# Substitutions in a minibinder against a DUF3168 protein

The target is a DUF3168 domain-containing protein from Limosilactobacillus.

Target sequence: MTPTSELYNYIFDACEKMGYDTYDHLPLESENAKYPFAVCGEQQQTNTVTTTSINSTIYMTVHVWGSRRQHDDVSKMMANIATLSYDPALRTEHYFFAGKPNLIDNQIMIDDTIANTLLWHGVITMAFYLR

Starting binder sequence: SERERELERLFEEMQRAEQRLVDAVRENRRRPGSEEAREEYRRAYRAYRAASIAYRRQLRLVRAQ

Backbone model:
């Protein structure tokens, strides 16, 4: 399995172990997902090649969705999930990673006209050095 | 298989729509009060929902094999 796939699975599993409903896609009303929940999203890998090495950074995005009354819950979930990027020695079955400082997180309240409701949408982008 | 290749394609489309959505969130935070940024978020969100629906429908077909 690739480094990005193992890191993705690690992050997904960690979100579930924190007690959060976690998905690999945006659940819809027909799926009866309960707010708040997390969606493990995009992964990107960048490589820097030196004379002696390939240095890779992997970016992992997690979305947190909450109902209009759950602003504090969404913020708490984002903070808890962000702690995964603090791990200097994150290990998966075949790879090692070190969390990169300077986490980017953002929240927006949206008017979801399709669902006729207001939602909180948090986005966390975490970075990891592949060791 | 044909179903698994379509699933892969739809996953990639969902990832592109997700990136557009993430960029829209960041732009709204950078430009609070911008109607242009707000409209882009709405468009990106609708596109991401549509791509997510298509992906999950195809996932069900793959799992039914």
């Amino acid at each position: 399995m690739t480094p990005t796939s193992e890191l993705y699975n690690y992050i997904f599993d960690a979100c579930e172990k924190m007690g959060y409903d976690t998905y690999d896609h945006l659940p819809l009303e027909s799926e009866n997902a309960k707010y708040p929940f997390a969606v493990c999203g995009e992964q990107q890998q960048t490589n820097t090649v030196t004379t002696t090495s390939i240095n890779s950074t992997i970016y992992m995005t997690v979305h947190v969705w909450g109902s209009r009354r759950q602003h504090d819950d969404v913020s708490k979930m984002m903070a808890n999930i962000a702690t995964l990027s603090y791990d200097p020695a994150l290990r998966t079955e075949h790879y090692f990673f070190a969390g990169k400082p300077n986490l980017i997180d953002n929240q927006i309240m949206i008017d979801d006209t399709i669902a006729n409701t207001l939602l909180w949408h948090g986005v966390i982008t975490m970075a990891f050095y592949l060791r | 298989s044909e179903r698994e290749r379509e699933l892969e394609r739809l996953f990639e489309e969902m990832q592109r729509a997700e990136q557009r959505l993430v960029d829209a969130v960041r732009e709204n935070r950078r430009r609070p009060g911008s109607e242009e940024a707000r409209e882009e978020y709405r468009r990106a969100y609708r596109a991401y929902r549509a791509a997510s629906i298509a992906y999950r429908r195809q996932l069900r077909l793959v799992r039914a094999q």

Every structure and binding effect described here is computed rather than measured.

1. What happens with N28->L, in the binder's first helix, where asparagine rests against target I108? The mutant is predicted to bind more weakly, so the starting design remains our reference. Leucine finds no stable partner on the target, which suggests that a hydrophobic neighbour is not enough to make a hydrophobic side chain fit.

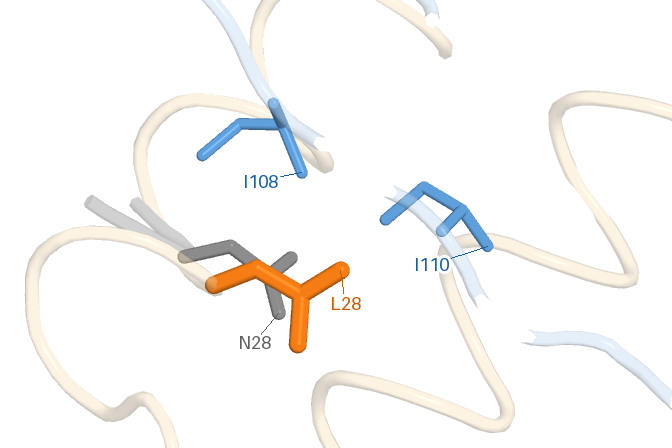
N28->L near target I108 and I110, with the old side chain gray, the new one orange and target residues blue. Only one of the repeated predictions is pictured each time, with dashes for its possible hydrogen bonds; the text follows the consensus of the predictions, so the two can differ.

2. How about E18->D + S52->V, when E18 in the first helix hydrogen-bonds to target H63 and the E42 backbone, and S52 in the second grazes target L26? The pair comes out ahead in the prediction and becomes the reference. Aspartate keeps both hydrogen bonds, while valine settles against target H25. A shorter acid may fit better, or valine may add useful nonpolar contact; their effects cannot be separated.

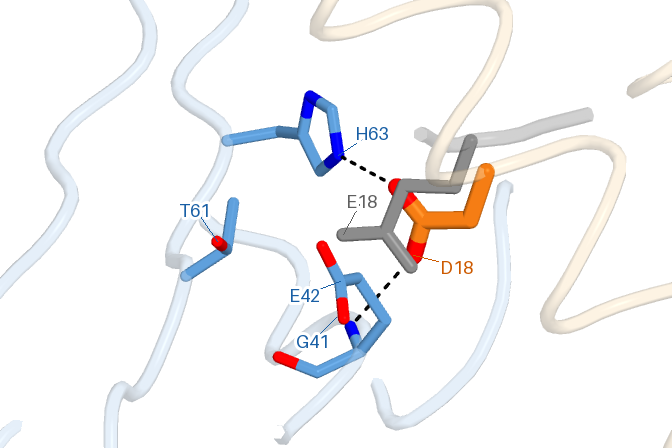
E18->D with target G41, E42, T61 and H63.

3. In the second helix, R42 forms a salt bridge with target D112, and Y48 lies against target L26, hydrogen-bonding to its backbone. What does R42->K + Y48->K do? It is predicted to impair binding severely. K42 touches target D112 and T113 without the salt bridge, and K48 hardly reaches L26. Either loss could be responsible.

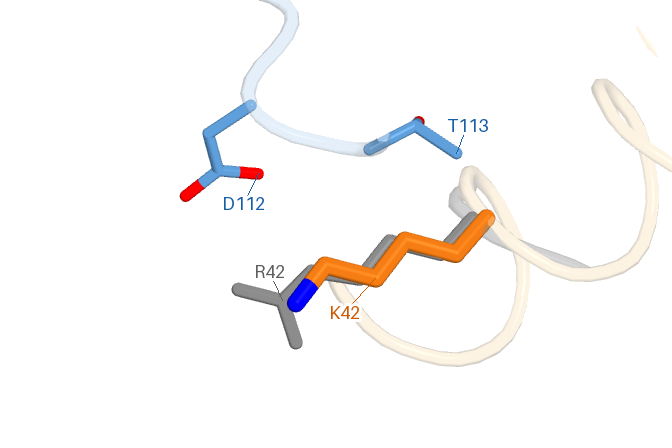
R42->K with target D112 and T113.

4. What should we expect from Q19->R, where the first-helix glutamine touches target E42 and hydrogen-bonds to target Q44? This substitution is predicted to improve binding, and it joins D18 and V52 in the reference. Arginine contacts both residues and forms a salt bridge with E42, so charge pairing is the likely benefit.

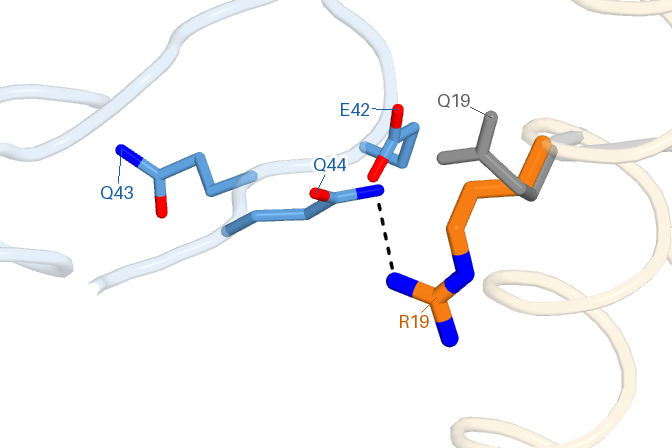
Q19->R with target E42, Q43 and Q44.

5. Y41, in the second helix, sits against target M109, D111 and H121 and hydrogen-bonds to that histidine. How does Y41->L fare? It falls far behind in the prediction. The mutant cannot be placed reliably on the target, so its contacts are unknown. Leucine lacks both the broad ring and the hydroxyl, and the site probably depends on one or both.

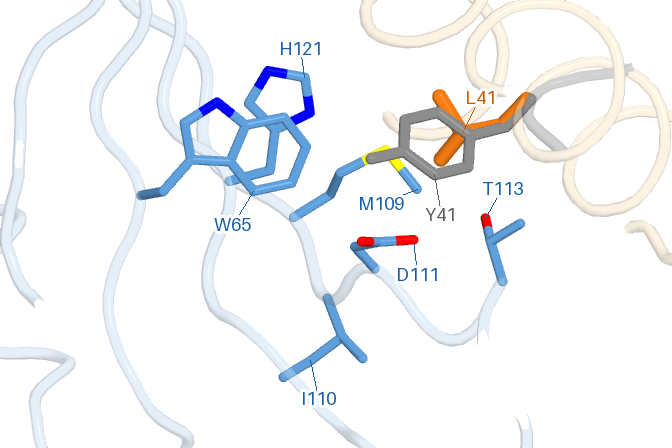
Y41->L overlaid on the reference pose, with target W65, M109, D111 and H121.

6. Does R26->H matter, given that this first-helix arginine makes a salt bridge with target D105 and a hydrogen bond with target T125? Predicted binding is about the same, and the reference keeps arginine. Histidine hydrogen-bonds to D105 and leans on target Q107, perhaps making up for what is lost.

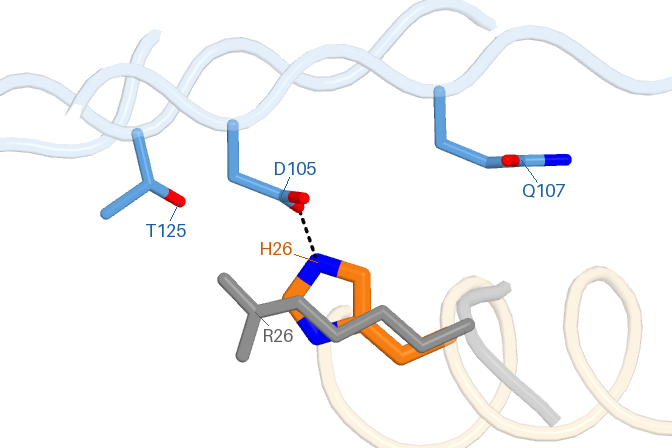
R26->H with target D105, Q107 and T125.

7. What follows from D18->F + Y41->Q, which replaces the binder's hydrogen-bond partners for target H63, the E42 backbone and H121? The mutant is predicted to bind far more weakly, and no dependable bound arrangement emerges. Phenylalanine cannot reproduce the aspartate's hydrogen bonds, and glutamine, like leucine earlier, removes the ring at 41. Either change might be enough.

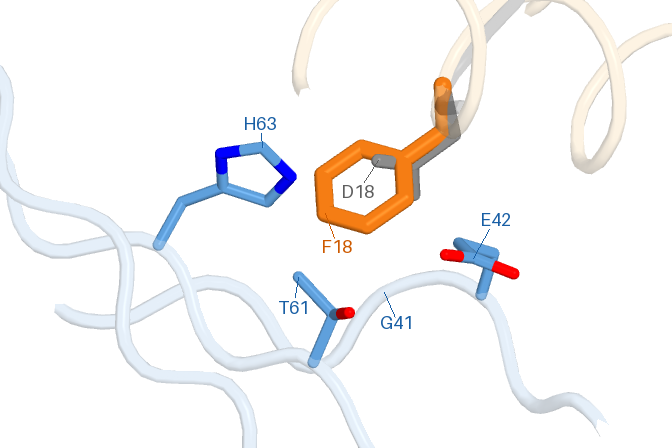
D18->F overlaid on the reference pose, with target G41, E42, T61 and H63.

8. V22, in the first helix, meets V123 on a target strand. What is the effect of V22->W? It is predicted to impair binding greatly. Tryptophan still touches V123 and hydrogen-bonds to target T125, but binder R26 loses its own bond to T125 and binder R19 leaves target Q44. The bulky ring may disturb its neighbours at a cost exceeding anything it adds.

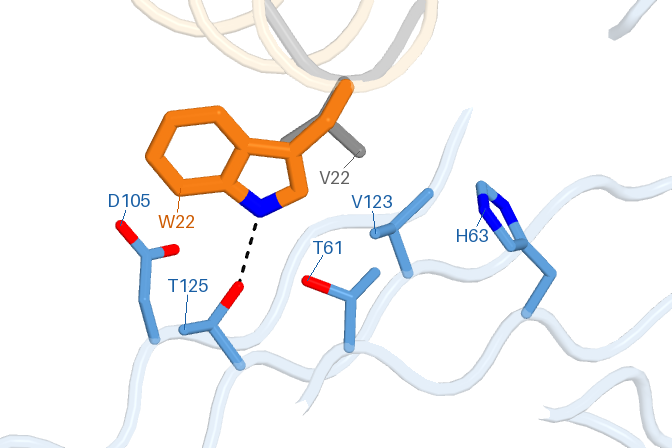
V22->W with target T61, H63, D105, V123 and T125.

9. And V25->I + Y45->F, where V25 in the first helix contacts target Q107, M109 and V123, and Y45 in the second contacts target L26, W65 and T113? This mutant comes out behind in the prediction. Both positions keep their partners, and isoleucine also reaches target H121. Crowding by the extra methyl group is possible, but the contacts offer no clear explanation and neither substitution is tested alone.

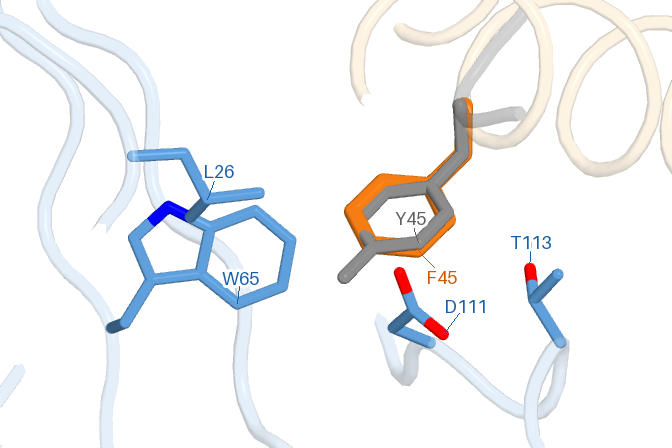
Y45->F with target L26, W65, D111 and T113.

10. M14, in the first helix, has no lasting target contact in the reference. What does M14->Y change? Predicted binding hardly moves, and methionine stays. The ring only brushes target D24, H25 and C40, as might be expected at the rim of an interface.

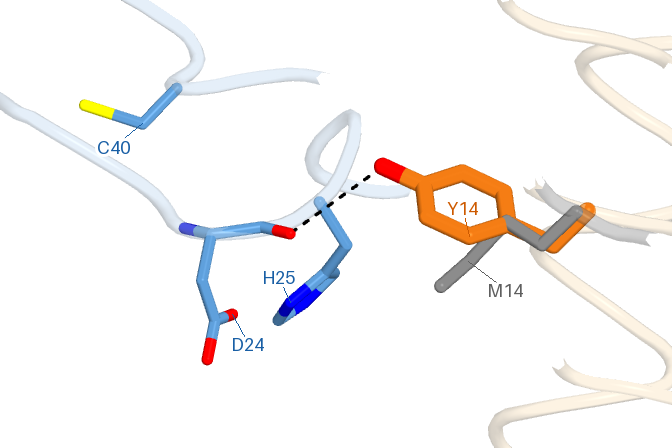
M14->Y with target D24, H25 and C40.

11. What of R29->K, late in the first helix, where arginine lies along target Q107 and hydrogen-bonds to the backbone of target I108? The mutant draws level in the prediction and is not adopted. Lysine keeps the Q107 contact without the hydrogen bond, suggesting that this bond contributes little.

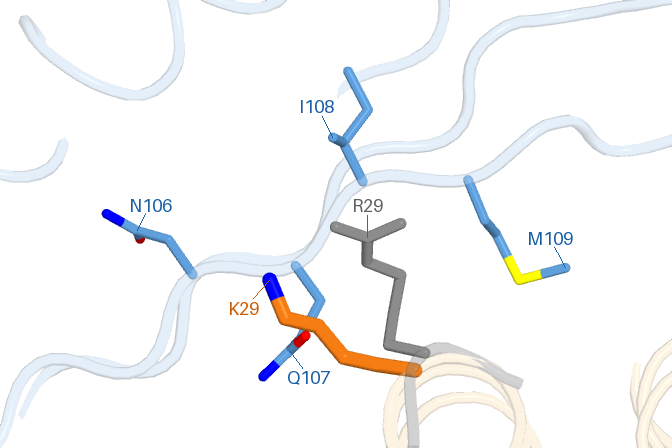
R29->K with target N106, Q107, I108 and M109.

12. How does the combination M14->Y + R29->K behave, replacing both the unengaged methionine and the arginine beside target Q107 and I108? It is predicted to bind about as well as the reference, which stands. Tyrosine skims the target and lysine holds on to Q107, much as each does alone, with no sign of cooperation.

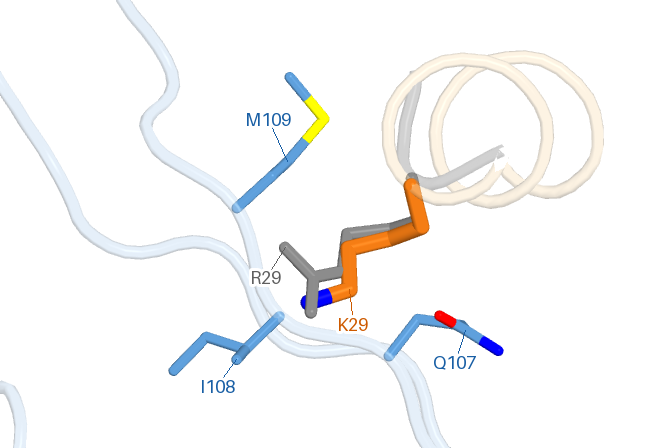
R29->K with target Q107, I108 and M109.

13. I53, in the second helix, rests on L28 in a target loop. Where does I53->V leave us? Predicted binding is essentially unchanged, so isoleucine is retained. The shorter valine scarcely reaches L28, but binder V52 now contacts that leucine and may compensate.

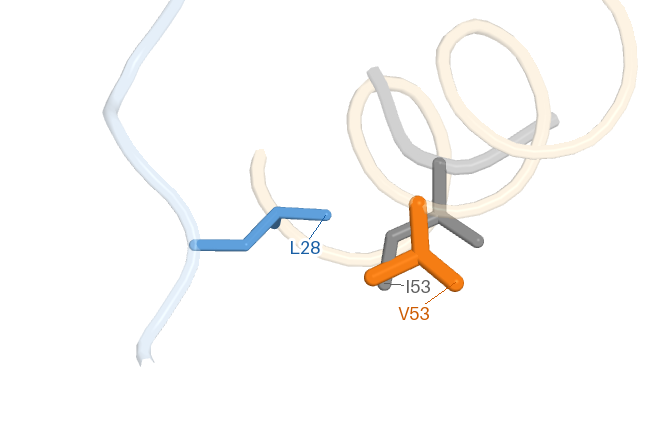
I53->V with target L28.

14. What about R29->K + Y45->V, altering the arginine at target Q107 and I108 and the tyrosine at target L26, W65 and T113? The prediction is roughly a tie, and the reference holds. Valine loses L26 but touches target W65, D111 and T113, while lysine gains a salt bridge to target D105 and a hydrogen bond to the N106 backbone. The ring and hydroxyl at 45 seem dispensable here, although the new contacts could mask a cost.

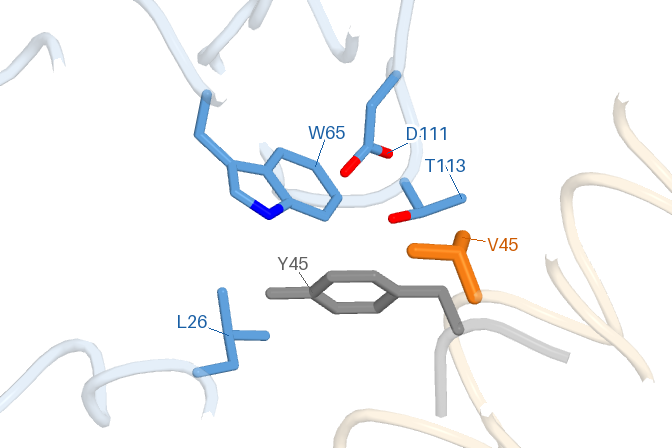
Y45->V with target L26, W65, D111 and T113.

15. R38, in the second helix, hydrogen-bonds to the backbone of target I110 and pairs with the charge of target D112. What comes of R38->A? Binding is predicted to stay much the same, and the substitution is not carried forward. Alanine makes no persistent contact. Perhaps the arginine's interactions barely repay the loss of surrounding water, or binder R42 already satisfies D112.

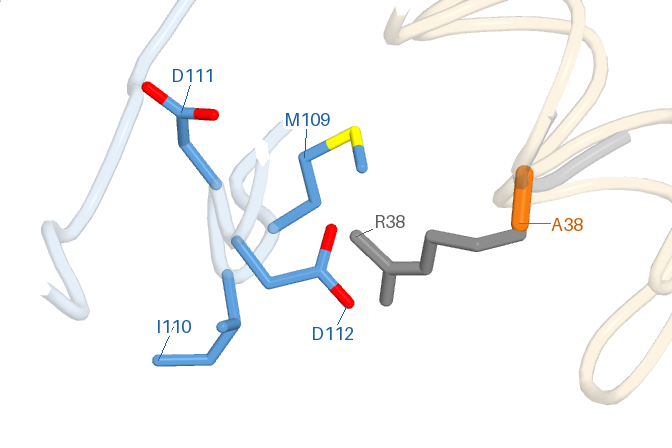
R38->A with target M109, I110, D111 and D112.

16. How does R56->M compare, when this second-helix arginine hydrogen-bonds to target H25 and forms a salt bridge with target E31? It comes out about even in the prediction, leaving the reference in place. Methionine lies against H25 with neither polar interaction, so simple packing may be sufficient here.

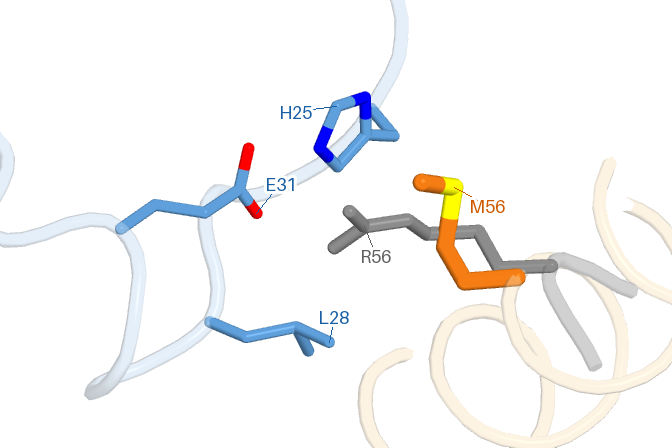
R56->M with target H25, L28 and E31.

The best design carries E18->D + Q19->R + S52->V and is predicted to bind far more tightly than the starting binder.

Final sequence: SERERELERLFEEMQRADRRLVDAVRENRRRPGSEEAREEYRRAYRAYRAAVIAYRRQLRLVRAQ

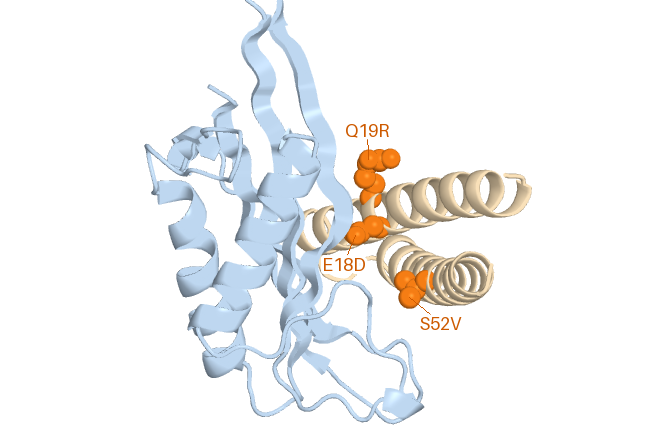
The final complex, with the target pale blue, the binder pale orange and the side chains that differ from the start as orange spheres.

What, then, does this target want from a binder? On the first helix, the predictions favor a hydrogen-bonding acid at 18, facing target H63 and the E42 backbone, and an arginine at 19 to pair with the E42 side chain. They favor compact valines against the target's strands at 22 and, less certainly, at 25. On the second helix they favor tyrosine at 41, beside target M109 and H121. Valine at 52, against target H25, is favored together with aspartate at 18, while R42 and Y48 are best kept because replacing both with lysine carries a large predicted cost.

The predictions tolerate the substitutions tried at binder positions 14, 26, 29, 38, 53 and 56, even where a salt bridge disappears. They argue against tryptophan at 22, leucine at 28 or 41, and the pairs D18->F + Y41->Q and V25->I + Y45->F.